The starting design is a 63-residue minibinder whose two helices lie across strands and loops of the acyl-coenzyme A thioesterase THEM4 from Penicillium.

Target sequence: MRSLFEGYRPTFKPHSLGYEAESLLLLTPSQQMCYYDGKLFGGYIALLMDRILADCCKHKDKPAFTAYLNTSFNHSVPPSGPMLLRAWPEKVEGRKVFLKGSVRIPGKEAHDWVDAVRTDALFIRPKP

Starting binder sequence: SNKEALLELFMEIVEDNKKDAKELIKKYKKGMSKKDFKKELKKLQRHFIDITEMFIEMFEELN

Modelled complex:
Amino acid sequence: MRSLFEGYRPTFKPHSLGYEAESLLLLTPSQQMCYYDGKLFGGYIALLMDRILADCCKHKDKPAFTAYLNTSFNHSVPPSGPMLLRAWPEKVEGRKVFLKGSVRIPGKEAHDWVDAVRTDALFIRPKP
Amino acid sequence: SNKEALLELFMEIVEDNKKDAKELIKKYKKGMSKKDFKKELKKLQRHFIDITEMFIEMFEELN
């Protein structure tokens, strides 16, 4: 079985509230990851987003728990081709980390990358 | 094409890195310590290396 996260490789840069995370990803998913009409399964996209959001808010290598993941599907994501996963913190209140995320894909014109998927999320860091 | 889209994304990566570097330099000029400046610059360098490595690998895989 191929890993559901094959090709996923998060990178991090400083942010005032912690870190931004990005992963440039080239999917060649099996047909099992496609829903009707050869489009990438929305649940799989949400899984990828949950992963990068979690990586964005890790503390001392301990995972945070997903409290909610609100995902908007603005454009169909093809099952192949490049995509850029992004996650960044919006607000931190104690153990609560409010995050934003996106999946960017090429638009119809090569220079027009678009946010195909946007996520608002809340993750809870473990107690000290 | 997907290669053309990747070339455009590469330009975005470079511009983002330039913007982030300019912001860090401004913080240094406003009083950030030399030690902290070096630390933050290394983090920015690591990110640029990592994201450009992923770009190169992907560019080689596409037709």

All structures and outcomes here are computed, and none has been tested by experiment. In the binder's first helix, Ala5 and Leu9 rest on target Trp113, while Glu12 and Asp20 form salt bridges with target Arg104 and Lys13. In the second, His47 lies over target Thr11, Phe12 and Lys13. Binder Leu6, Leu9, Met54 and Met58 gather around target Leu24. Each variant mutates the binder and is compared with the reference, the best design up to that point.

E8D leaves predicted binding essentially unchanged. Position 8 in the first helix packs against target His111 whether it holds glutamate or the shorter aspartate, so the extra length seems to add little. The starting design remains the reference.

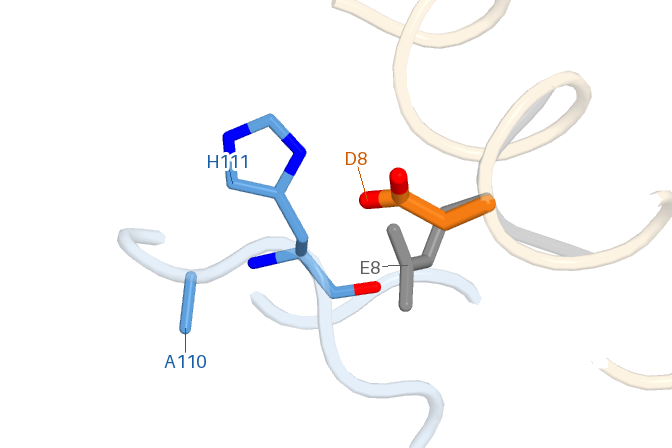
E8D beside target Ala110 and His111, with the old side chain in gray, the new one in orange and target residues in blue. Only one of the repeated predictions is pictured each time, with dashes for its possible hydrogen bonds; the discussion ignores those that don't recur across predictions.

With E8Y, the modelled interface improves. Tyr8 keeps the His111 contact and also reaches target Ala110, probably because a broad ring covers more of this loop than an acidic chain can. Elsewhere, binder Glu4 meets Ala110 and binder Lys43 hydrogen bonds to target Tyr19. This variant becomes the reference.

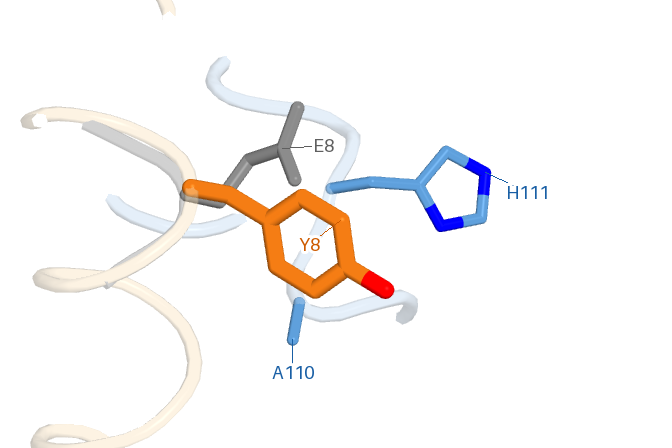
E8Y with target Ala110 and His111.

E12R gives a predicted loss. Glu12 pairs with target Arg104, whereas Arg12 finds no lasting partner, and binder Ala5 slips off Ala110. The likely cause is that a positive charge now faces another positive charge. Glu12 stays.

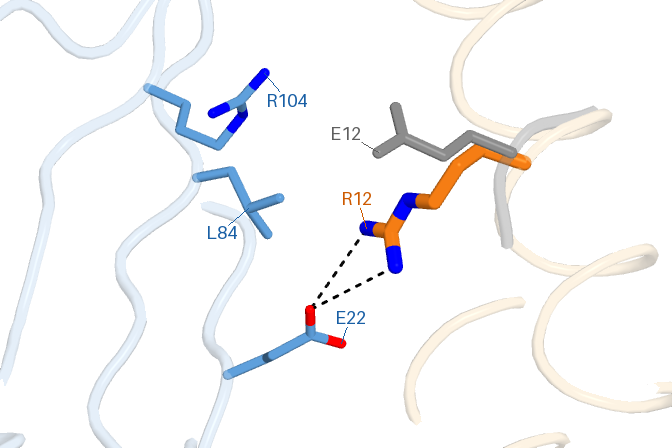
E12R with target Glu22, Leu84 and Arg104.

N2S/Y8M/I51F/E57V scores far below the reference. In the reference, Asn2 touches target Pro82, Tyr8 covers Ala110 and His111, Glu57 pairs with target Arg9, and Ile51 lies at the edge of contact. The variant cannot be placed reliably on the target, so its contacts are unknown and no single mutation can be blamed.

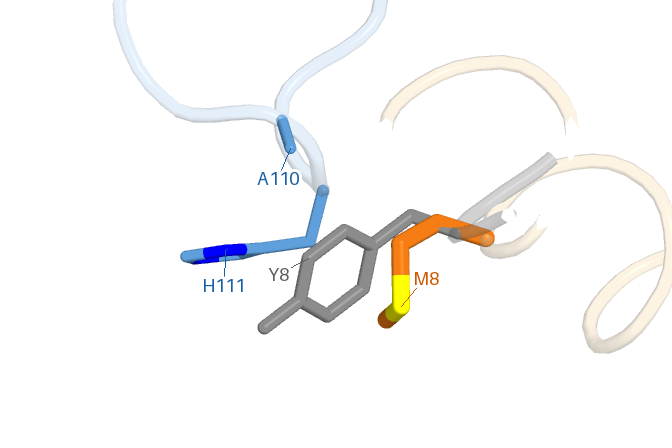
Y8M with target Ala110 and His111.

For N2L/D20Y/H47L/M54E, predicted binding is much weaker, again without a dependable binding geometry. The mutations remove Asp20's salt bridge to Lys13 and the side chain with which His47 hydrogen bonds to target Thr11 and Glu22. They also put a charge where Met54 packs on Leu24. Any of these could be costly, but their effects cannot be separated.

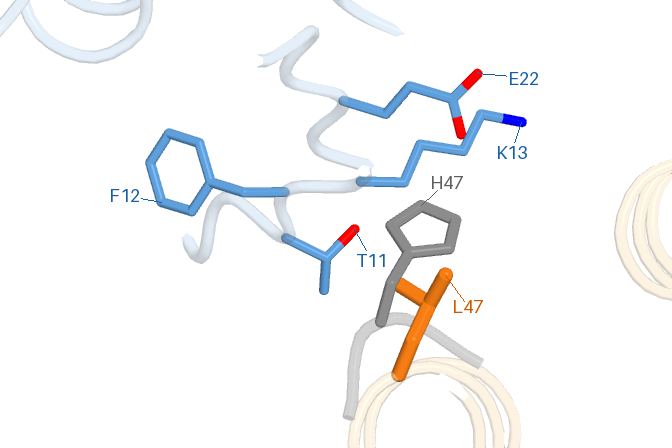
H47L with target Thr11, Phe12, Lys13 and Glu22.

A5S/D16E/K43G/M54R is computed to be favorable. Ser5 retains alanine's packing on target Pro106 and Trp113 and its backbone hydrogen bond to Trp113, but leaves Ala110. Glu16, longer than aspartate, forms a salt bridge with Lys13 despite lying near the target's acidic Glu22. Gly43 gives up lysine's contacts with target Pro14 and Tyr19.

Arg54 still packs on Leu24 and adds a hydrogen bond to its backbone, although it sits near the like-charged Arg9, which loses its salt bridge to binder Glu53. The new polar contacts may outweigh the losses, but the credit belongs to the set, and all four mutations enter the reference.

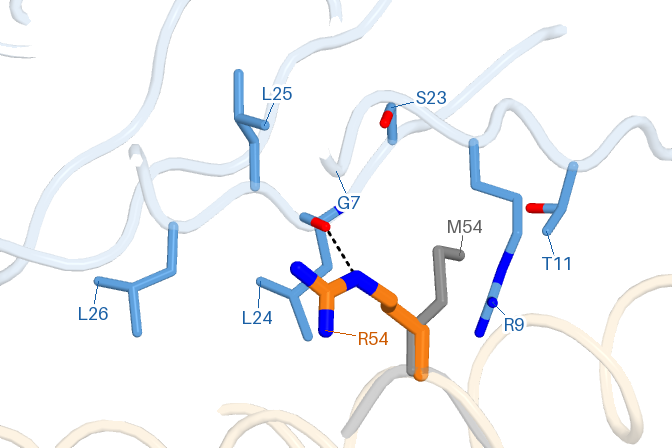
M54R with target Gly7, Arg9, Thr11, Ser23, Leu24, Leu25 and Leu26.

Under L9V/F55Y/M58A/L62A, the modelled interface deteriorates sharply. Val9 still touches Leu24 and Trp113, and Tyr55 packs more closely on Leu24, but the alanines at 58 and 62 only graze target Leu26, which the larger residues cover. Ser5 also loses its backbone hydrogen bond. Thinning several hydrophobic side chains at once is a plausible cause, and the variant is dropped.

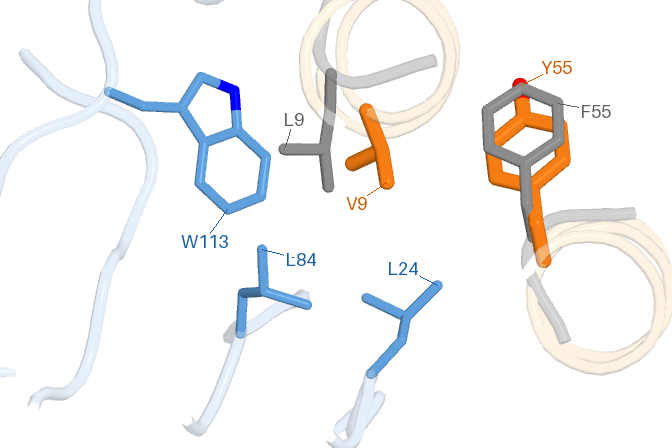
L9V and F55Y with target Leu24, Leu84 and Trp113.

M58V brings a predicted gain. Near the end of the second helix, Met58 spreads over target Leu24, Leu25, Leu26 and Pro82, whereas Val58 touches only Leu24 and Leu26. Binder Leu6 now reaches Pro82, and Arg54 adds a hydrogen bond to the backbone of target Gly7. A compact hydrophobic residue may let its neighbors settle more closely. Val58 is carried forward.

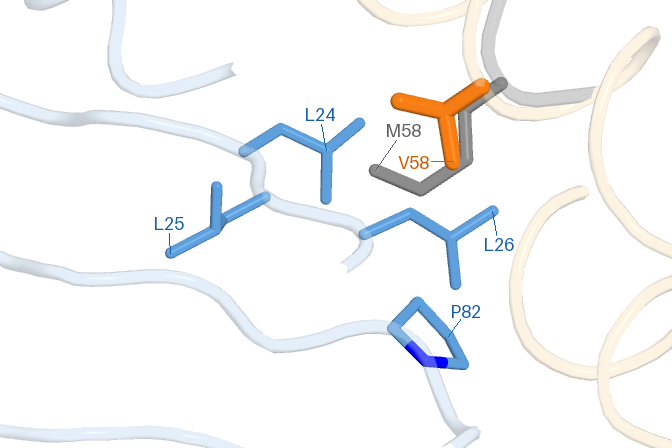
M58V with target Leu24, Leu25, Leu26 and Pro82.

N2Y scores about level with the reference. At the start of the first helix, tyrosine extends asparagine's Pro82 contact to target Gly81 and Pro106. This added coverage at the rim brings no evident benefit, and Asn2 is kept.

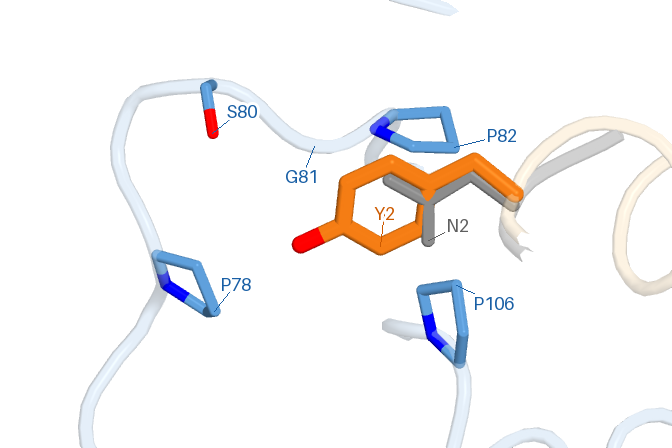
N2Y with target Pro78, Ser80, Gly81, Pro82 and Pro106.

I51F makes little difference to predicted binding. The ring packs on Glu22 and Leu24, which isoleucine only brushes, and binder Glu16 gains a salt bridge to target Arg86. However, Arg54 no longer packs on Leu24, nor Asp20 on Lys13, so the changes may cancel. The reference is unchanged.

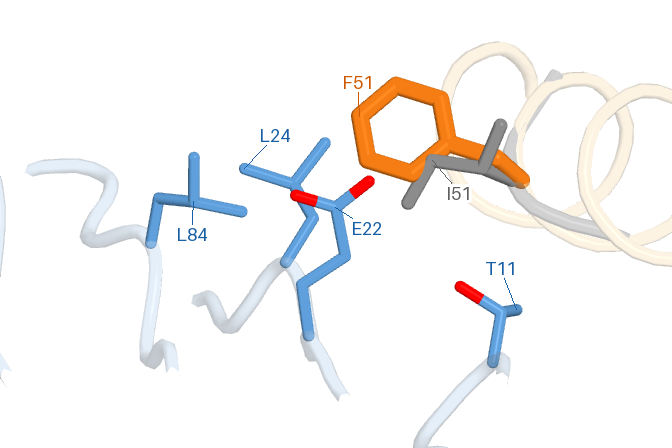
I51F with target Thr11, Glu22, Leu24 and Leu84.

L9M is computed to be unfavorable. Methionine keeps leucine's contacts with Leu24 and Trp113 and adds target Leu84, so the contacts alone do not explain the result. Leucine's branched, less flexible side chain may simply fit better, and it stays.

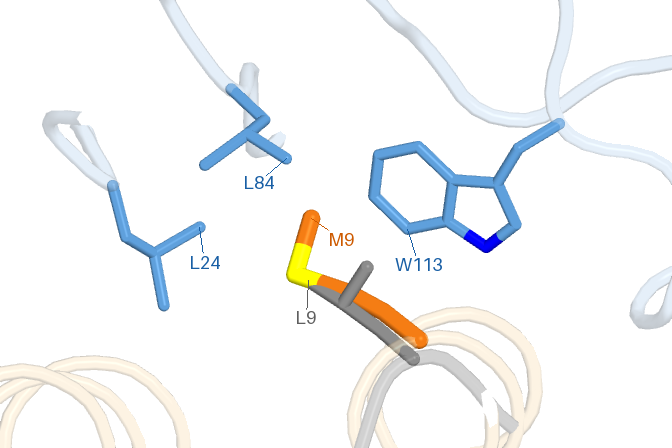
L9M with target Leu24, Leu84 and Trp113.

Predicted binding is weaker with E16Y. Tyrosine cannot replace the salt bridge to Lys13 and makes no persistent contact, and the bridge between binder Glu12 and Arg104 also disappears. An acid appears useful here even with target Glu22 nearby, and Glu16 is retained.

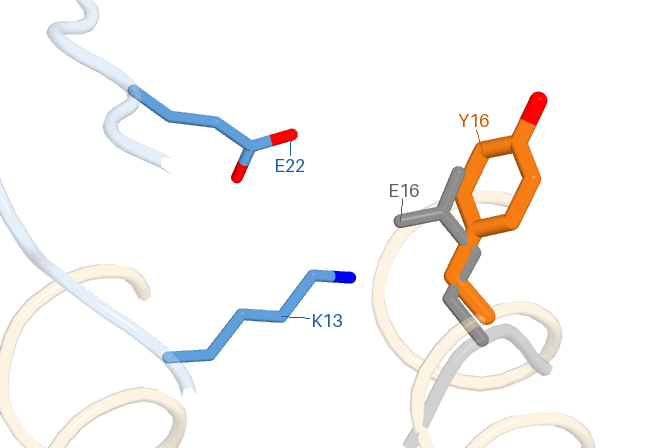
E16Y with target Lys13 and Glu22.

L9A scores below the reference. Alanine still touches Trp113 but no longer reaches Leu24, and Glu12 again loses Arg104. Taken with the methionine result, this suggests that position 9 needs both the reach and the shape of leucine.

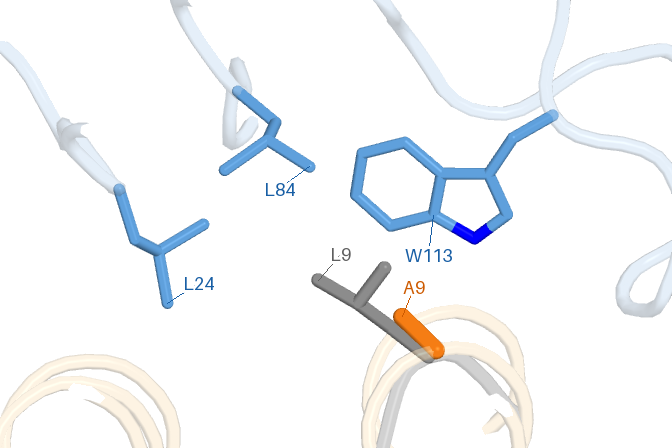
L9A with target Leu24, Leu84 and Trp113.

E4W/L9F/L44D/R54Q produces a large predicted loss. It disturbs Glu4 on Ala110, Leu9 on Leu24 and Trp113, Leu44 on Lys13, and Arg54 at the backbone of Gly7 and Leu24. Replacing Leu9 may contribute, given the single mutations there, but no trustworthy complex emerges to show what happens.

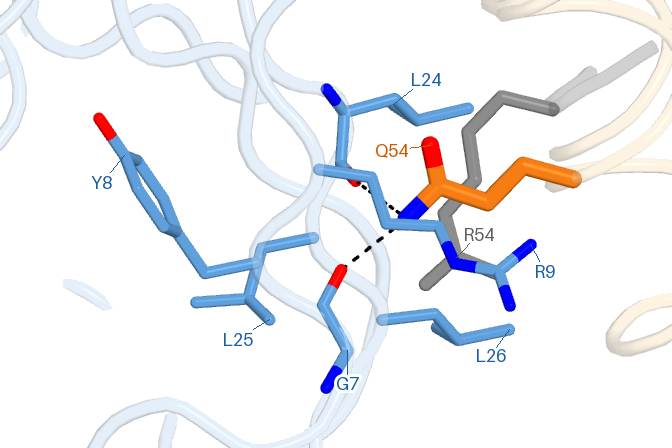
R54Q with target Gly7, Tyr8, Arg9, Leu24, Leu25 and Leu26.

With S5F, predicted binding is far weaker. The ring adds contacts with target Pro82 and Ile105, but the backbone hydrogen bond to Trp113 is gone and binder Leu6 loses Trp113 as well. Alanine and serine both permit that bond, which suggests that a bulky residue props the helix away from the target. Ser5 remains.

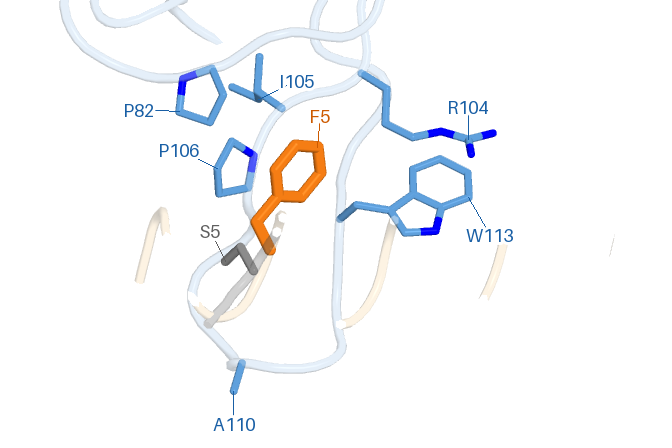
S5F with target Pro82, Arg104, Ile105, Pro106, Ala110 and Trp113.

V58F is computed to be strongly unfavorable. Phenylalanine touches the same residues that methionine did, regaining Leu25 and Pro82. Farther away, however, Glu16 trades Lys13 for Arg86, His47 loses its hydrogen bond to Thr11, and Arg54 stops packing on Gly7. The rigid ring probably shifts the binder's seating, and valine is kept.

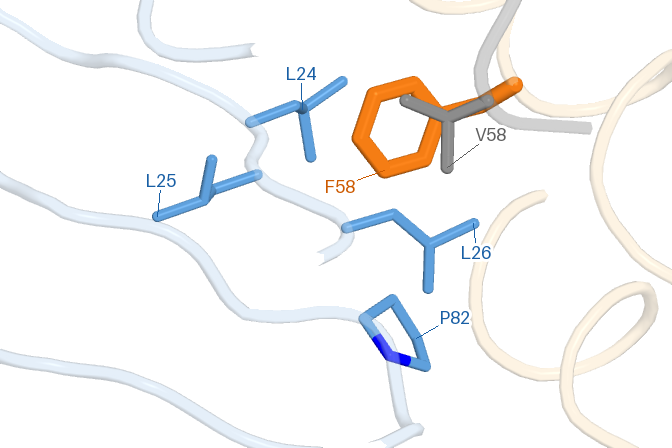
V58F with target Leu24, Leu25, Leu26 and Pro82.

The modelled interface deteriorates with G43R/L44V/I51M/R54K. Arg43 reaches Pro14 and Tyr19 but approaches the target's positive Lys60. Val44 loses leucine's contact with Lys13, and Met51 packs on Glu22. Lys54 keeps the hydrogen bond to Gly7 but not the one to Leu24, perhaps because lysine lacks arginine's broad, forked head. The individual effects are unresolved, and none of these mutations is adopted.

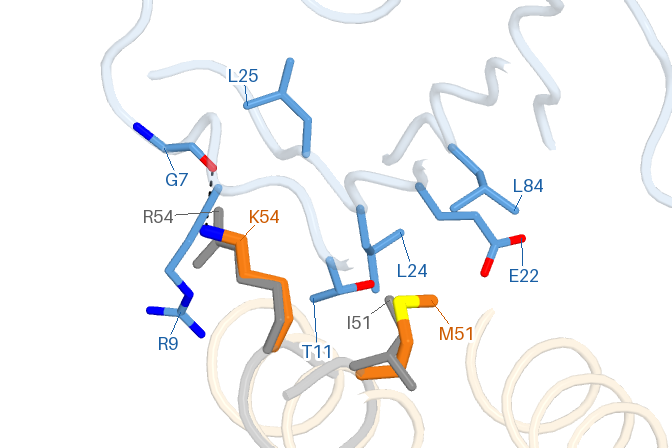
R54K and I51M with target Gly7, Arg9, Thr11, Glu22, Leu24, Leu25 and Leu84.

L6Q scores well below the reference, by a large margin. Leu6 packs against Leu24, Pro82 and Trp113, while glutamine holds none of them steadily. Binder Asn2 also leaves Pro82, and Ser5 stops packing on Trp113. A polar amide seems poorly suited to this hydrophobic patch, and its effect spreads along the helix.

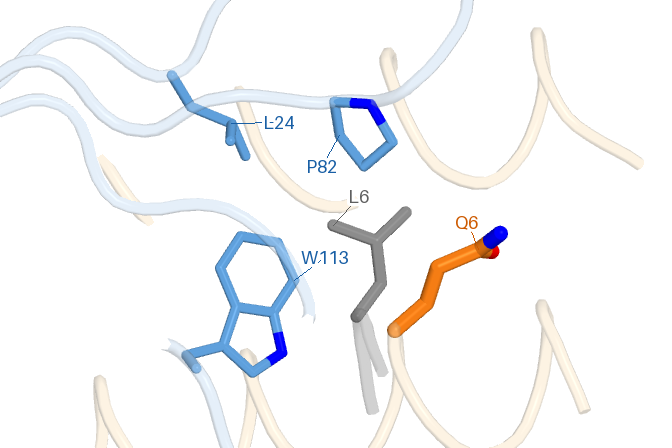
L6Q with target Leu24, Pro82 and Trp113.

The best design is therefore the reference established by M58V. It carries A5S/E8Y/D16E/K43G/M54R/M58V, its interface is modelled with confidence, and its predicted binding is far stronger than that of the starting design.

Final binder sequence: SNKESLLYLFMEIVEENKKDAKELIKKYKKGMSKKDFKKELKGLQRHFIDITERFIEVFEELN

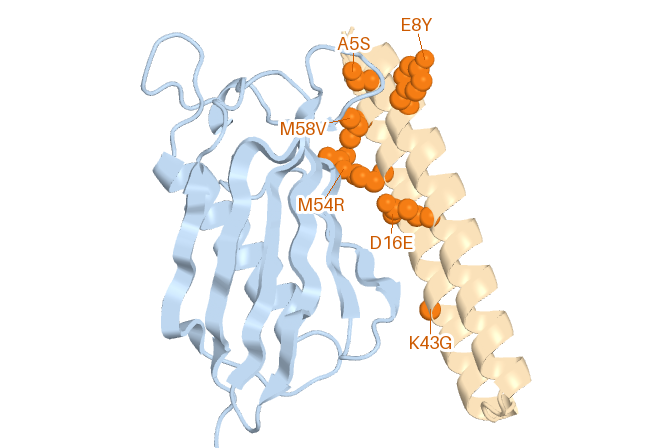
The final complex, with the target in pale blue, the binder in pale orange and side chains that differ from the start as orange spheres.

For this target, the predictions favor a closely fitted hydrophobic center over Leu24, Leu26, Pro82 and Trp113. On the binder, that means leucines at 6 and 9, a compact valine at 58, and a small residue at 5 that allows the backbone hydrogen bond to Trp113. Around this center, they favor tyrosine at 8 against the target's Ala110 and His111, and acids at 12 and 16 facing its Arg104 and Lys13. Binder Arg54 at the target backbone, His47 on Thr11, Asp20 at Lys13 and Glu57 at Arg9 also belong to the best modelled interface, though none was changed on its own.

The predictions disfavor large rings at binder positions 5 and 58, glutamine at 6, a shorter or more flexible residue at 9, and a positive charge at 12. Added bulk at 2 or 51 brings no computed gain. On this surface, a side chain that touches more of the target is not necessarily better, especially when it displaces its neighbors' contacts.